The target was the bacterial flagellar assembly protein FliW.

Target sequence: MSISLTFAVPPFGLAAAPAFALSPVDGAEGLFTLVGDDARLFLLDAAVHLPSYAPELTDEQAAGLGLTNPADAMLLVVANPGASGTTVNLLAPIVVNARTAVGAQVILEEQDLPLRAELARV

Starting minibinder sequence: NKQRLLYIKFLILLDQFIYIKKIVEEEGEEEEEESLKVQSEKFKEQFKEALEEMKKAGMDETLIQKMESIVEQLGSAPASELEEMLEEVMKAQ

This is the structural model for those sequences.
């Protein structure tokens, strides 16, 4: 079941679109595709795959997403699969307000977060 | 600081472009190739805008030249080479 997301500003590099489809990947818990007009990103639900990843949003970032309740935030990290393993972008996650389906890719400055973190195997 | 943010934006653009290019290279389908061409043009526009902002902000000339070289190769270099270039830029930081 896919969810239609709205981005006031599209994710980096992607074209503006009236809606982006967030779709779960069959057989892969916590893995999604985000599809706009022509672009696709793989996203991992941090709550499922990265339980220690608990970054802070600025008040401005949270306000821009309409987040008044932390429980409404879905934190998705962009995944880059490769032959030697998958890296995830912990520096600029996509955050979704689960109540409104509004999303944004945010840059989490000054939290010592890597652009390319190795997703552990095993 | 504005320079660090511009640098980060460039790296995010490159990381996300590499992923899209990997998808097309591994699938090899004609339809995916058409989508990559459209996406490459939109990415290139954002890369060029980012480079202009970096130049206006007075960022290091050597870094700018390296990033310009990467942008010139976005369409021609395989994703594996672009990935090596990204890693090299990050290590030089």
């Amino acid at each position: 079941m896919s969810i239609s997301l709205t981005f006031a500003v599209p994710p980096f590099g992607l074209a503006a679109a009236p809606a982006f489809a967030l779709s779960p990947v069959d057989g892969a818990e916590g893995l999604f595709t985000l599809v706009g007009d022509d672009a696709r990103l793989f996203l991992l639900d941090a709550a499922v795959h990265l339980p220690s990843y608990a970054p802070e949003l600025t008040d401005e970032q949270a306000a821009g997403l309409g987040l008044t309740n932390p429980a409404d935030a879905m934190l998705l990290v962009v995944a880059n699969p490769g032959a030697s393993g998958t890296t995830v972008n912990l520096l600029a996650p996509i955050v979704v307000n689960a109540r409104t389906a509004v999303g944004a890719q945010v840059i989490l400055e000054e939290q010592d977060l890597p652009l390319r973190a190795e997703l552990a195997r095993v | 600081n504005k320079q660090r943010l511009l640098y980060i934006k460039f790296l995010i653009l490159l990381d996300q472009f590499i992923y899209i290019k990997k998808i097309v290279e591994e699938e090899g389908e004609e339809e995916e190739e058409e989508s990559l061409k459209v996406q490459s043009e939109k990415f290139k526009e954002q890369f060029k805008e980012a480079l202009e902002e970096m130049k206006k902000a007075g960022m290091d000339e050597t870094l700018i030249q390296k990033m310009e070289s990467i942008v010139e190769q976005l369409g021609s270099a395989p994703a594996s080479e672009l990935e090596e270039m990204l890693e090299e830029v990050m290590k030089a930081q």

Every structure and binding outcome described here was computed, not measured.

The first candidate was R4S+Q16L+L86I. In the binder's first helix, Arg4 had no steady contact, while Gln16 hydrogen-bonded to the target's Phe12 backbone and Gln105 and lay against its Leu41. Binder Leu86, in helix 4, touched target Arg116. The candidate was expected to be a much weaker binder and could not be placed reliably on FliW. Leucine's inability to make side-chain hydrogen bonds may have mattered, though no substitution was tested alone.

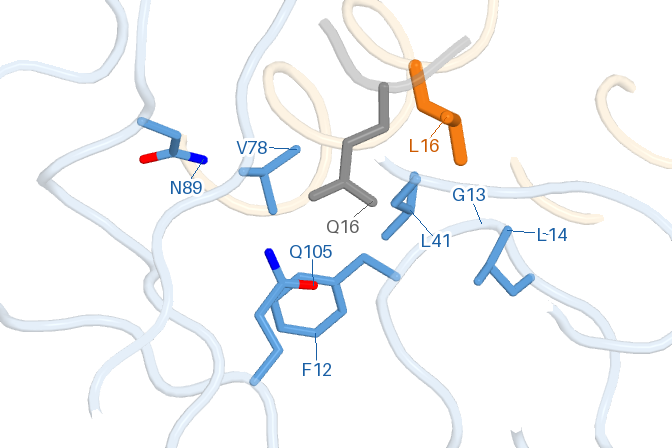
Q16L beside target Phe12, Leu41 and Gln105, with the old side chain gray, the new one orange and target residues blue. The close-ups each come from a single predicted structure, whose polar contacts are dashed; the text follows the consensus of the predictions, so the two can differ.

F43G removed a ring in binder helix 2 that rested on target Gly13. This was predicted to impair binding severely. Gly43 made no steady contact, and binder Asp15 and Lys22 each lost a hydrogen bond to target Asn80, although some packing appeared elsewhere. Glycine probably left the target loop uncovered and loosened the helix.

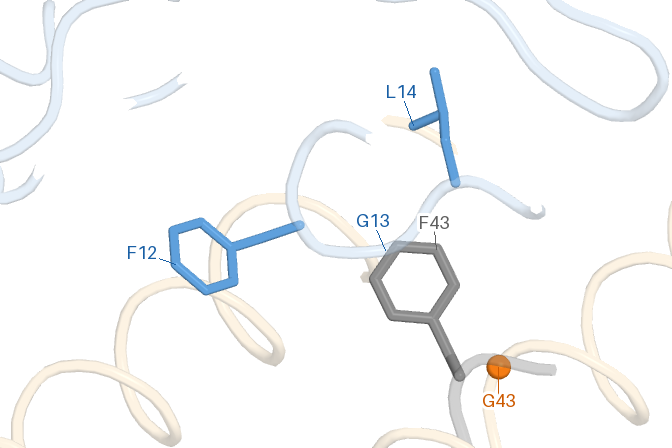
F43G near target Phe12, Gly13 and Leu14.

L5R+I12V+Q16N changed helix 1, where Leu5 touched target Ile107, Ile12 sat among target Phe12, Ala92 and Ile107, and Gln16 bonded to the target's Phe12 backbone and Gln105. The modelled interaction got stronger, and this became the best design so far. Arg5 formed a salt bridge with target Glu109, while the shorter Val12 and Asn16 kept the packing and hydrogen bonds, respectively. Binder Ile20 gained contact with target Leu14 and Ala39, though binder Asp15 stopped bonding to target Asn80. The new charge pair or a closer-seated helix could have been responsible.

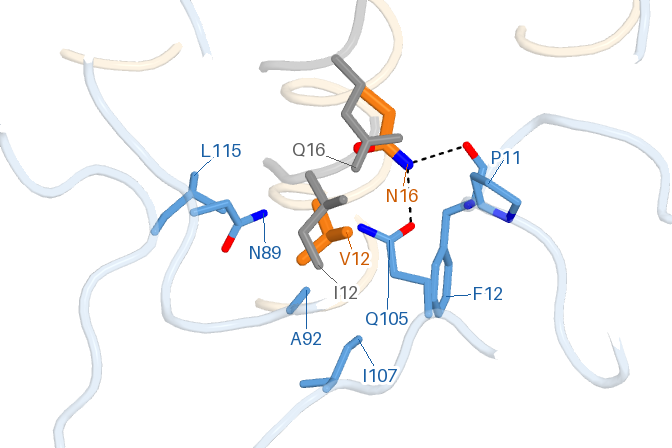
I12V and Q16N among target Phe12, Ala92, Gln105 and Ile107.

Built on that design, K9V+V12H+K22M replaced Lys9, which lay against target Phe12, Val12 in its hydrophobic niche, and Lys22, which hydrogen-bonded to the target's Asn80 and Pro81 backbone. The set was predicted to destabilize the complex greatly, and no dependable binding arrangement emerged. Histidine may have been too bulky and polar for the niche, but methionine also could not supply Lys22's hydrogen bonds.

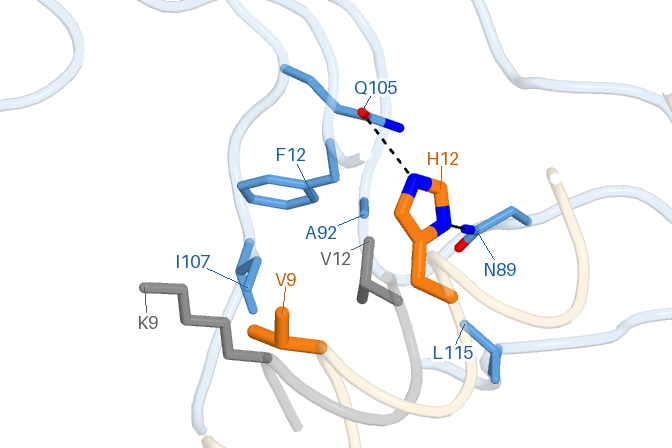
V12H and K9V near target Phe12, Ala92 and Ile107.

K42R kept the positive charge of a helix 2 lysine paired with target Asp37. The modelled interaction got much weaker. Arg42 paired with target Asp38 instead and touched target Ala15, while binder Lys22 came near the like-charged target Arg116. These modest shifts did not clearly explain so large a drop.

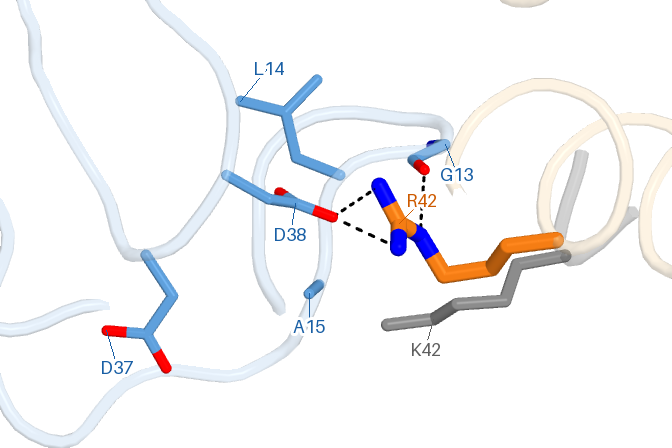
K42R near target Ala15, Asp37 and Asp38.

In K9M+E32W+L86M, the outgoing Lys9 touched target Phe12, Glu32 in helix 2 had no steady partner, and Leu86 now rested on target Leu115. This candidate was expected to be a far weaker binder. Trp32 reached target Asp38 and Met86 stayed on Leu115, but Met9 left Phe12 and only grazed target Ile107. Binder Arg5, Ile8 and Lys42 also lost contacts, suggesting that the added hydrophobic bulk did not compensate for a looser fit.

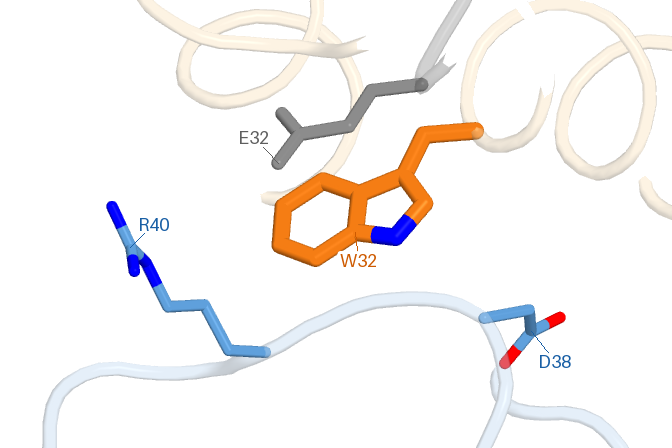
E32W beside target Asp38 and Arg40.

V12S+E32Y+Q46N altered the binder's Val12, nestled among target Phe12, Ala92 and Ile107, its unengaged Glu32, and its Gln46, which hydrogen-bonded to the backbone of target Gly13. It was predicted to impair binding heavily, leaving the binder's position uncertain. Serine probably suited the hydrophobic niche poorly, and the shorter Asn46 may have fallen short of Gly13.

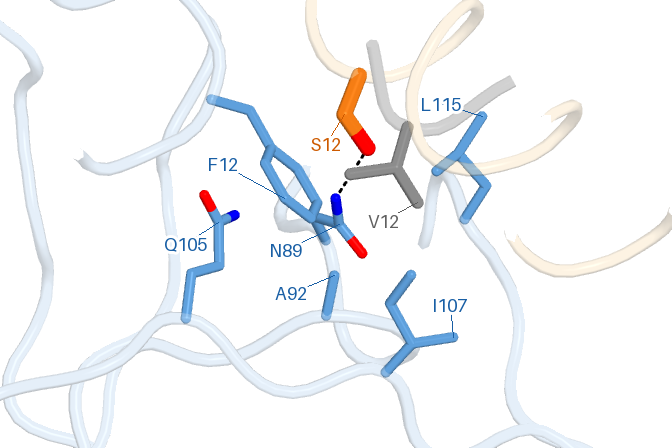
V12S among target Phe12, Ala92 and Ile107.

Next came L11A+D15E+K42R. Binder Leu11 only brushed target Leu115, Asp15 touched Leu115 and formed a salt bridge with target Arg116, and Lys42 paired with target Asp37. The modelled interaction got far weaker. Ala11 still brushed Leu115, Glu15 kept the bridge and added a hydrogen bond to target Asn80, and Arg42 again moved to target Asp38. Binder Lys9, Phe43 and Gln46 all lost packing on the target's Phe12–Leu14 loop. K42R alone had already been costly on this background, so the other substitutions could not be judged.

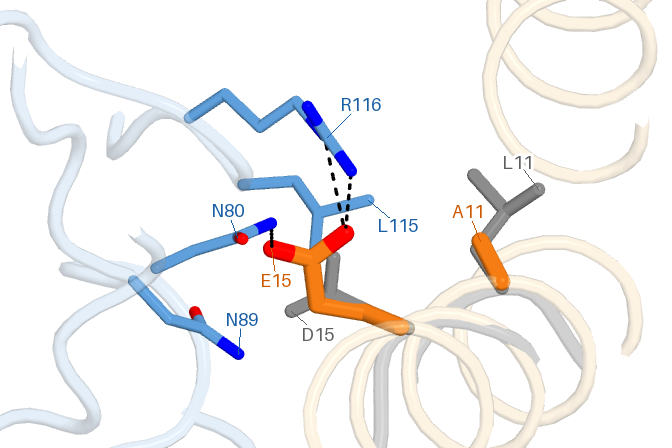
D15E and L11A near target Asn80, Leu115 and Arg116.

D15P+E27M+E83K replaced acidic binder residues. Asp15 and Glu83 formed salt bridges with target Arg116, and Glu27 did so with target Arg40. The candidate was predicted to destabilize the complex severely, and no trustworthy placement was found. Likely causes included the lost charge pairs, repulsion between Lys83 and Arg116, and a proline distorting helix 1.

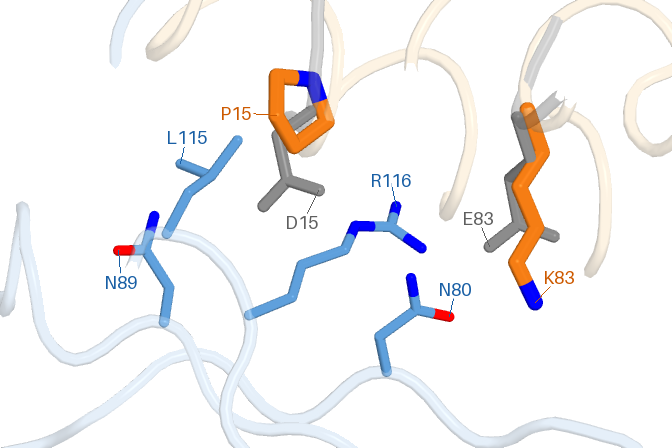
D15P and E83K near target Asn80 and Arg116, with the variant overlaid on the earlier design's pose.

Y19N replaced a helix 1 tyrosine that touched target Leu41, Phe42 and Val78 through Pro81, and hydrogen-bonded to the Phe42 and Ala79 backbones. The substitution was predicted to improve binding and was carried forward in the best design so far. Asn19 touched only target Val78 and Asn80. The shorter contact list did not explain the gain; perhaps the large ring had crowded these strands or buried its hydroxyl awkwardly.

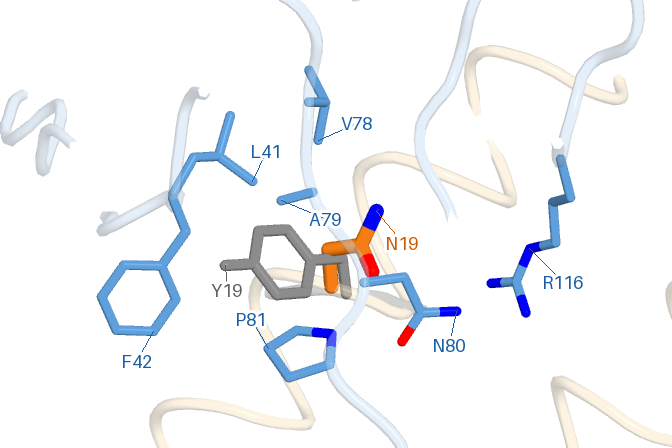
Y19N among target Leu41, Phe42, Val78 and Asn80.

F43Q put a polar side chain where the binder's ring covered target Gly13 and Leu14. This candidate was expected to be a weaker binder. Gln43 touched Gly13 and hydrogen-bonded to its backbone but lost Leu14, and binder Gln39 and Lys42 let go of target Asp37. A hydrogen bond apparently could not replace the ring's broad nonpolar face.

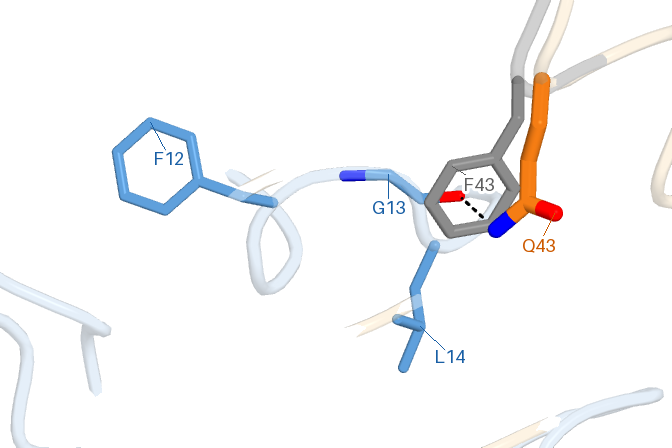
F43Q beside target Phe12, Gly13 and Leu14.

K42R+K44E+M90Q changed the binder's Lys42, paired with target Asp37, its Lys44, which had no steady contact, and its Met90, which lay on target Leu115. The modelled interaction stayed about the same, and the best design so far was kept. Arg42 retained Asp37 this time, Glu44 remained unengaged, and Gln90 barely reached Leu115. The effect of arginine at position 42 evidently depended on the surrounding sequence.

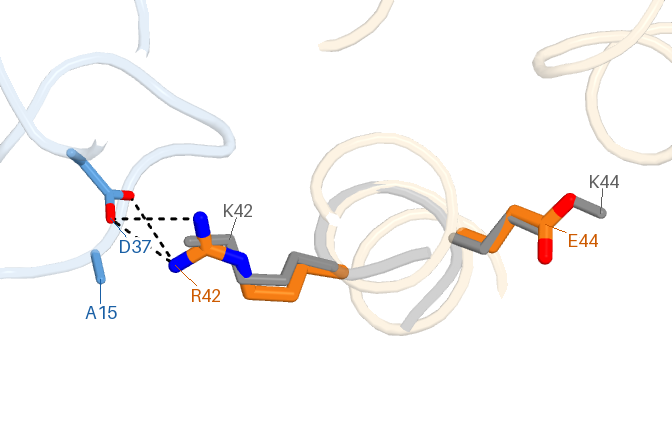
K42R and K44E, with target Ala15 and Asp37.

In N1S+K9E+I23N, the binder's terminal Asn1 grazed target Glu110, Lys9 touched target Phe12, and Ile23 lay across target Arg40, Leu41 and Phe42. Binding was predicted to be essentially unchanged, so none was adopted. Ser1 made no steady contact, Glu9 touched target Phe12 and Ile107, and Asn23 bonded to the Arg40 backbone while still touching Phe42. Packing by the side chain's carbon stem seemed to matter more than charge at position 9.

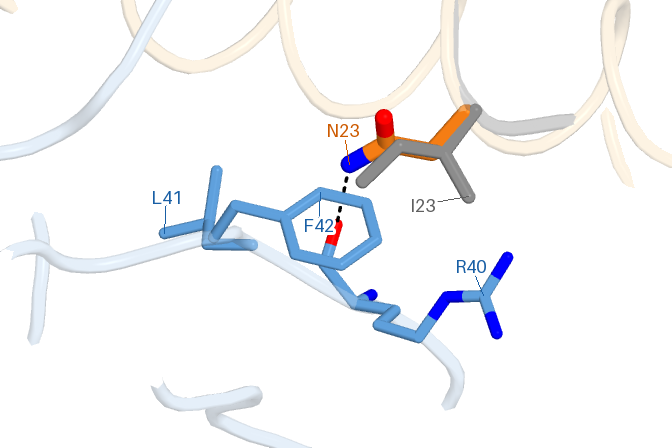
I23N against target Arg40, Leu41 and Phe42.

I23R+E52K+E84K replaced the same isoleucine on target Arg40 through Phe42, plus binder glutamates that had no steady contacts. The candidate was expected to be a comparable binder and was set aside. Arg23 still lay on Arg40 and Phe42, and neither lysine engaged FliW. Arginine's long stem probably stood in for isoleucine.

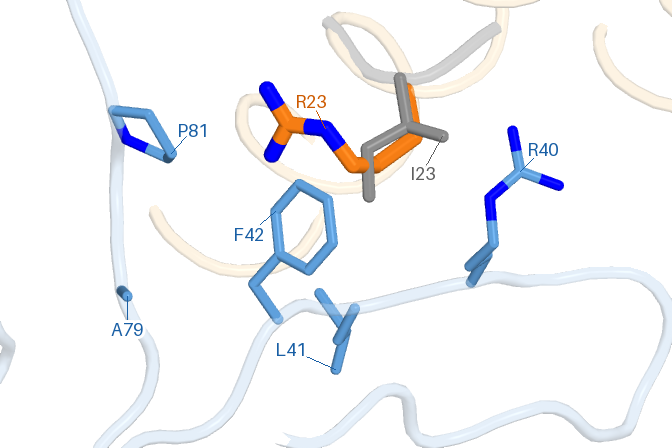
I23R near target Arg40, Leu41 and Phe42.

Q39V removed a helix 2 glutamine that hydrogen-bonded to the backbone of target Asp37. It was predicted to leave the complex about as stable and was not retained. Val39 rested on target Asp38, and binder Phe43 gained contact with target Phe12. The hydrogen bond was apparently dispensable, or offset by the new packing.

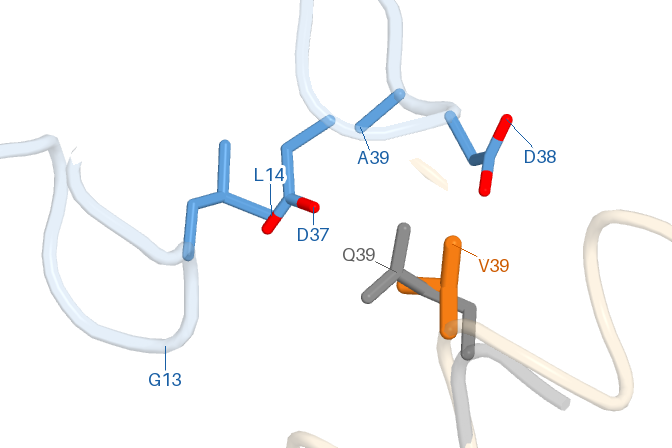
Q39V beside target Asp37, Asp38 and Ala39.

R4K+I8L+Q39P involved the binder's unengaged Arg4, its Ile8 on target Leu91 and Ile107, and Gln39 with its bond to target Asp37. The modelled interaction held steady, so the best design so far stood. Leu8 kept the same partners, and Lys4 and Pro39 had no steady contacts. Binder Lys42 traded its Asp37 salt bridge for contact with target Ala15, suggesting that this bridge was not essential either.

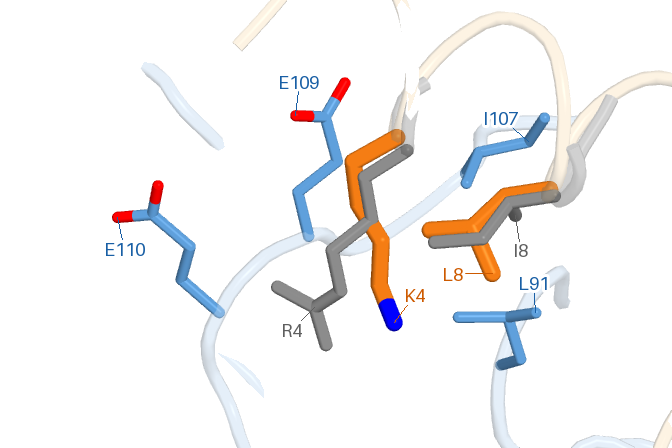
I8L and R4K near target Leu91, Ile107, Glu109 and Glu110.

R5E+N19Y+F43W changed binder Arg5, which lay against target Glu109, Asn19 on target Val78 and Asn80, and Phe43 on target Gly13 and Leu14. It was predicted to impair binding strongly. Glu5 put a negative charge beside Glu109, Tyr19 spread onto target Ala79 and Arg116, and Trp43 added target Phe12. Binder Lys9 lost Phe12, and binder Lys22 and Gln39 lost hydrogen bonds. Charge repulsion and the returning tyrosine were plausible causes, and tryptophan's own effect remained unknown.

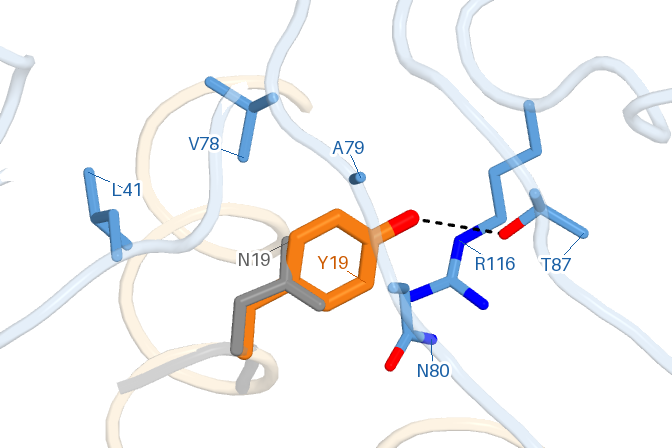
N19Y near target Val78, Ala79, Asn80 and Arg116.

I23T+K42L+F43I replaced the binder's Ile23 on target Arg40 through Phe42, Lys42 paired with target Asp37, and Phe43 over target Gly13 and Leu14. The candidate was expected to be a much weaker binder. Thr23 only skimmed Arg40 and Phe42, Leu42 had no steady contact, and Ile43 touched Gly13 alone. Losing Leu14 echoed the glycine and glutamine variants at position 43, though the other substitutions may have contributed.

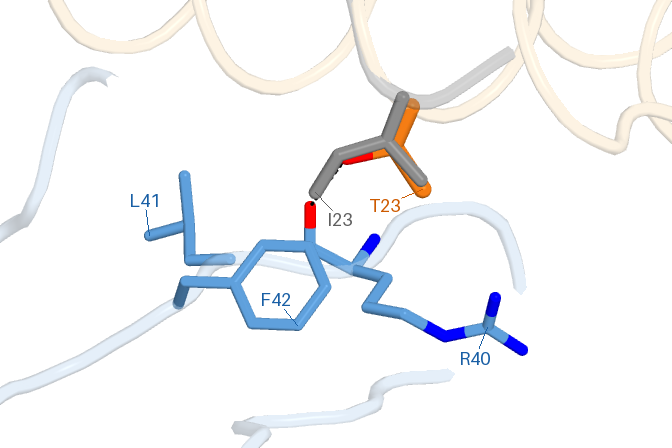
I23T beside target Arg40, Leu41 and Phe42.

The best design overall carried L5R+I12V+Q16N+Y19N. It had a confidently modelled interface and was expected to be a much stronger binder than the starting design.

Final minibinder sequence: NKQRRLYIKFLVLLDNFINIKKIVEEEGEEEEEESLKVQSEKFKEQFKEALEEMKKAGMDETLIQKMESIVEQLGSAPASELEEMLEEVMKAQ

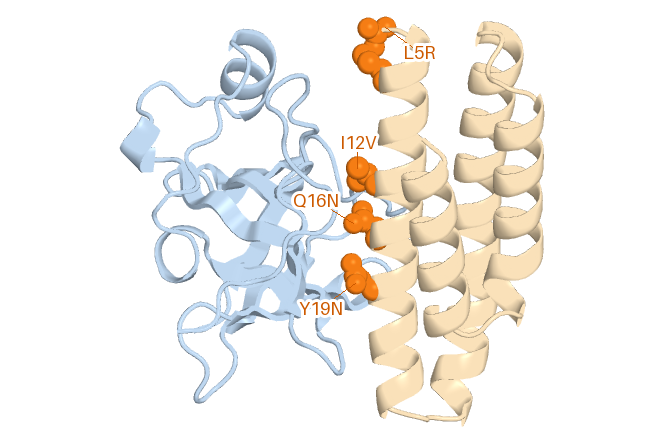
The final complex, with the target pale blue, the binder pale orange and side chains that differ from the start shown as orange spheres.

The predictions favored a helix 1 with compact side chains at its center: valine at binder position 12 among target Phe12, Ala92 and Ile107, asparagine at 16 bonding to the target's Phe12 backbone and Gln105, and asparagine rather than tyrosine at 19. Of these, only the preference at 19 was shown by a lone substitution. Around them, aliphatic binder residues at 8 and 20 covered hydrophobic patches, and Lys9 and Leu13 rested on target Phe12. In helix 2, binder Phe43 over target Gly13 and Leu14 fared better than glycine or glutamine, with binder Gln46 bonding alongside.

The favored design also matched charges, placing binder Arg5 near target Glu109, Glu27 at target Arg40, and Asp15 and Glu83 at target Arg116, while binder Lys22 bonded to target Asn80 and Pro81. Lysine was the safer choice at binder position 42. Position 39 accepted varied side chains, as did 23 when its packing on target Phe42 survived. The predictions disfavored losing the ring at 43 and, with less certainty because the substitutions came in groups, polar residues at 12, a nonpolar residue at 16, proline at 15, and like charges facing target Glu109 or Arg116.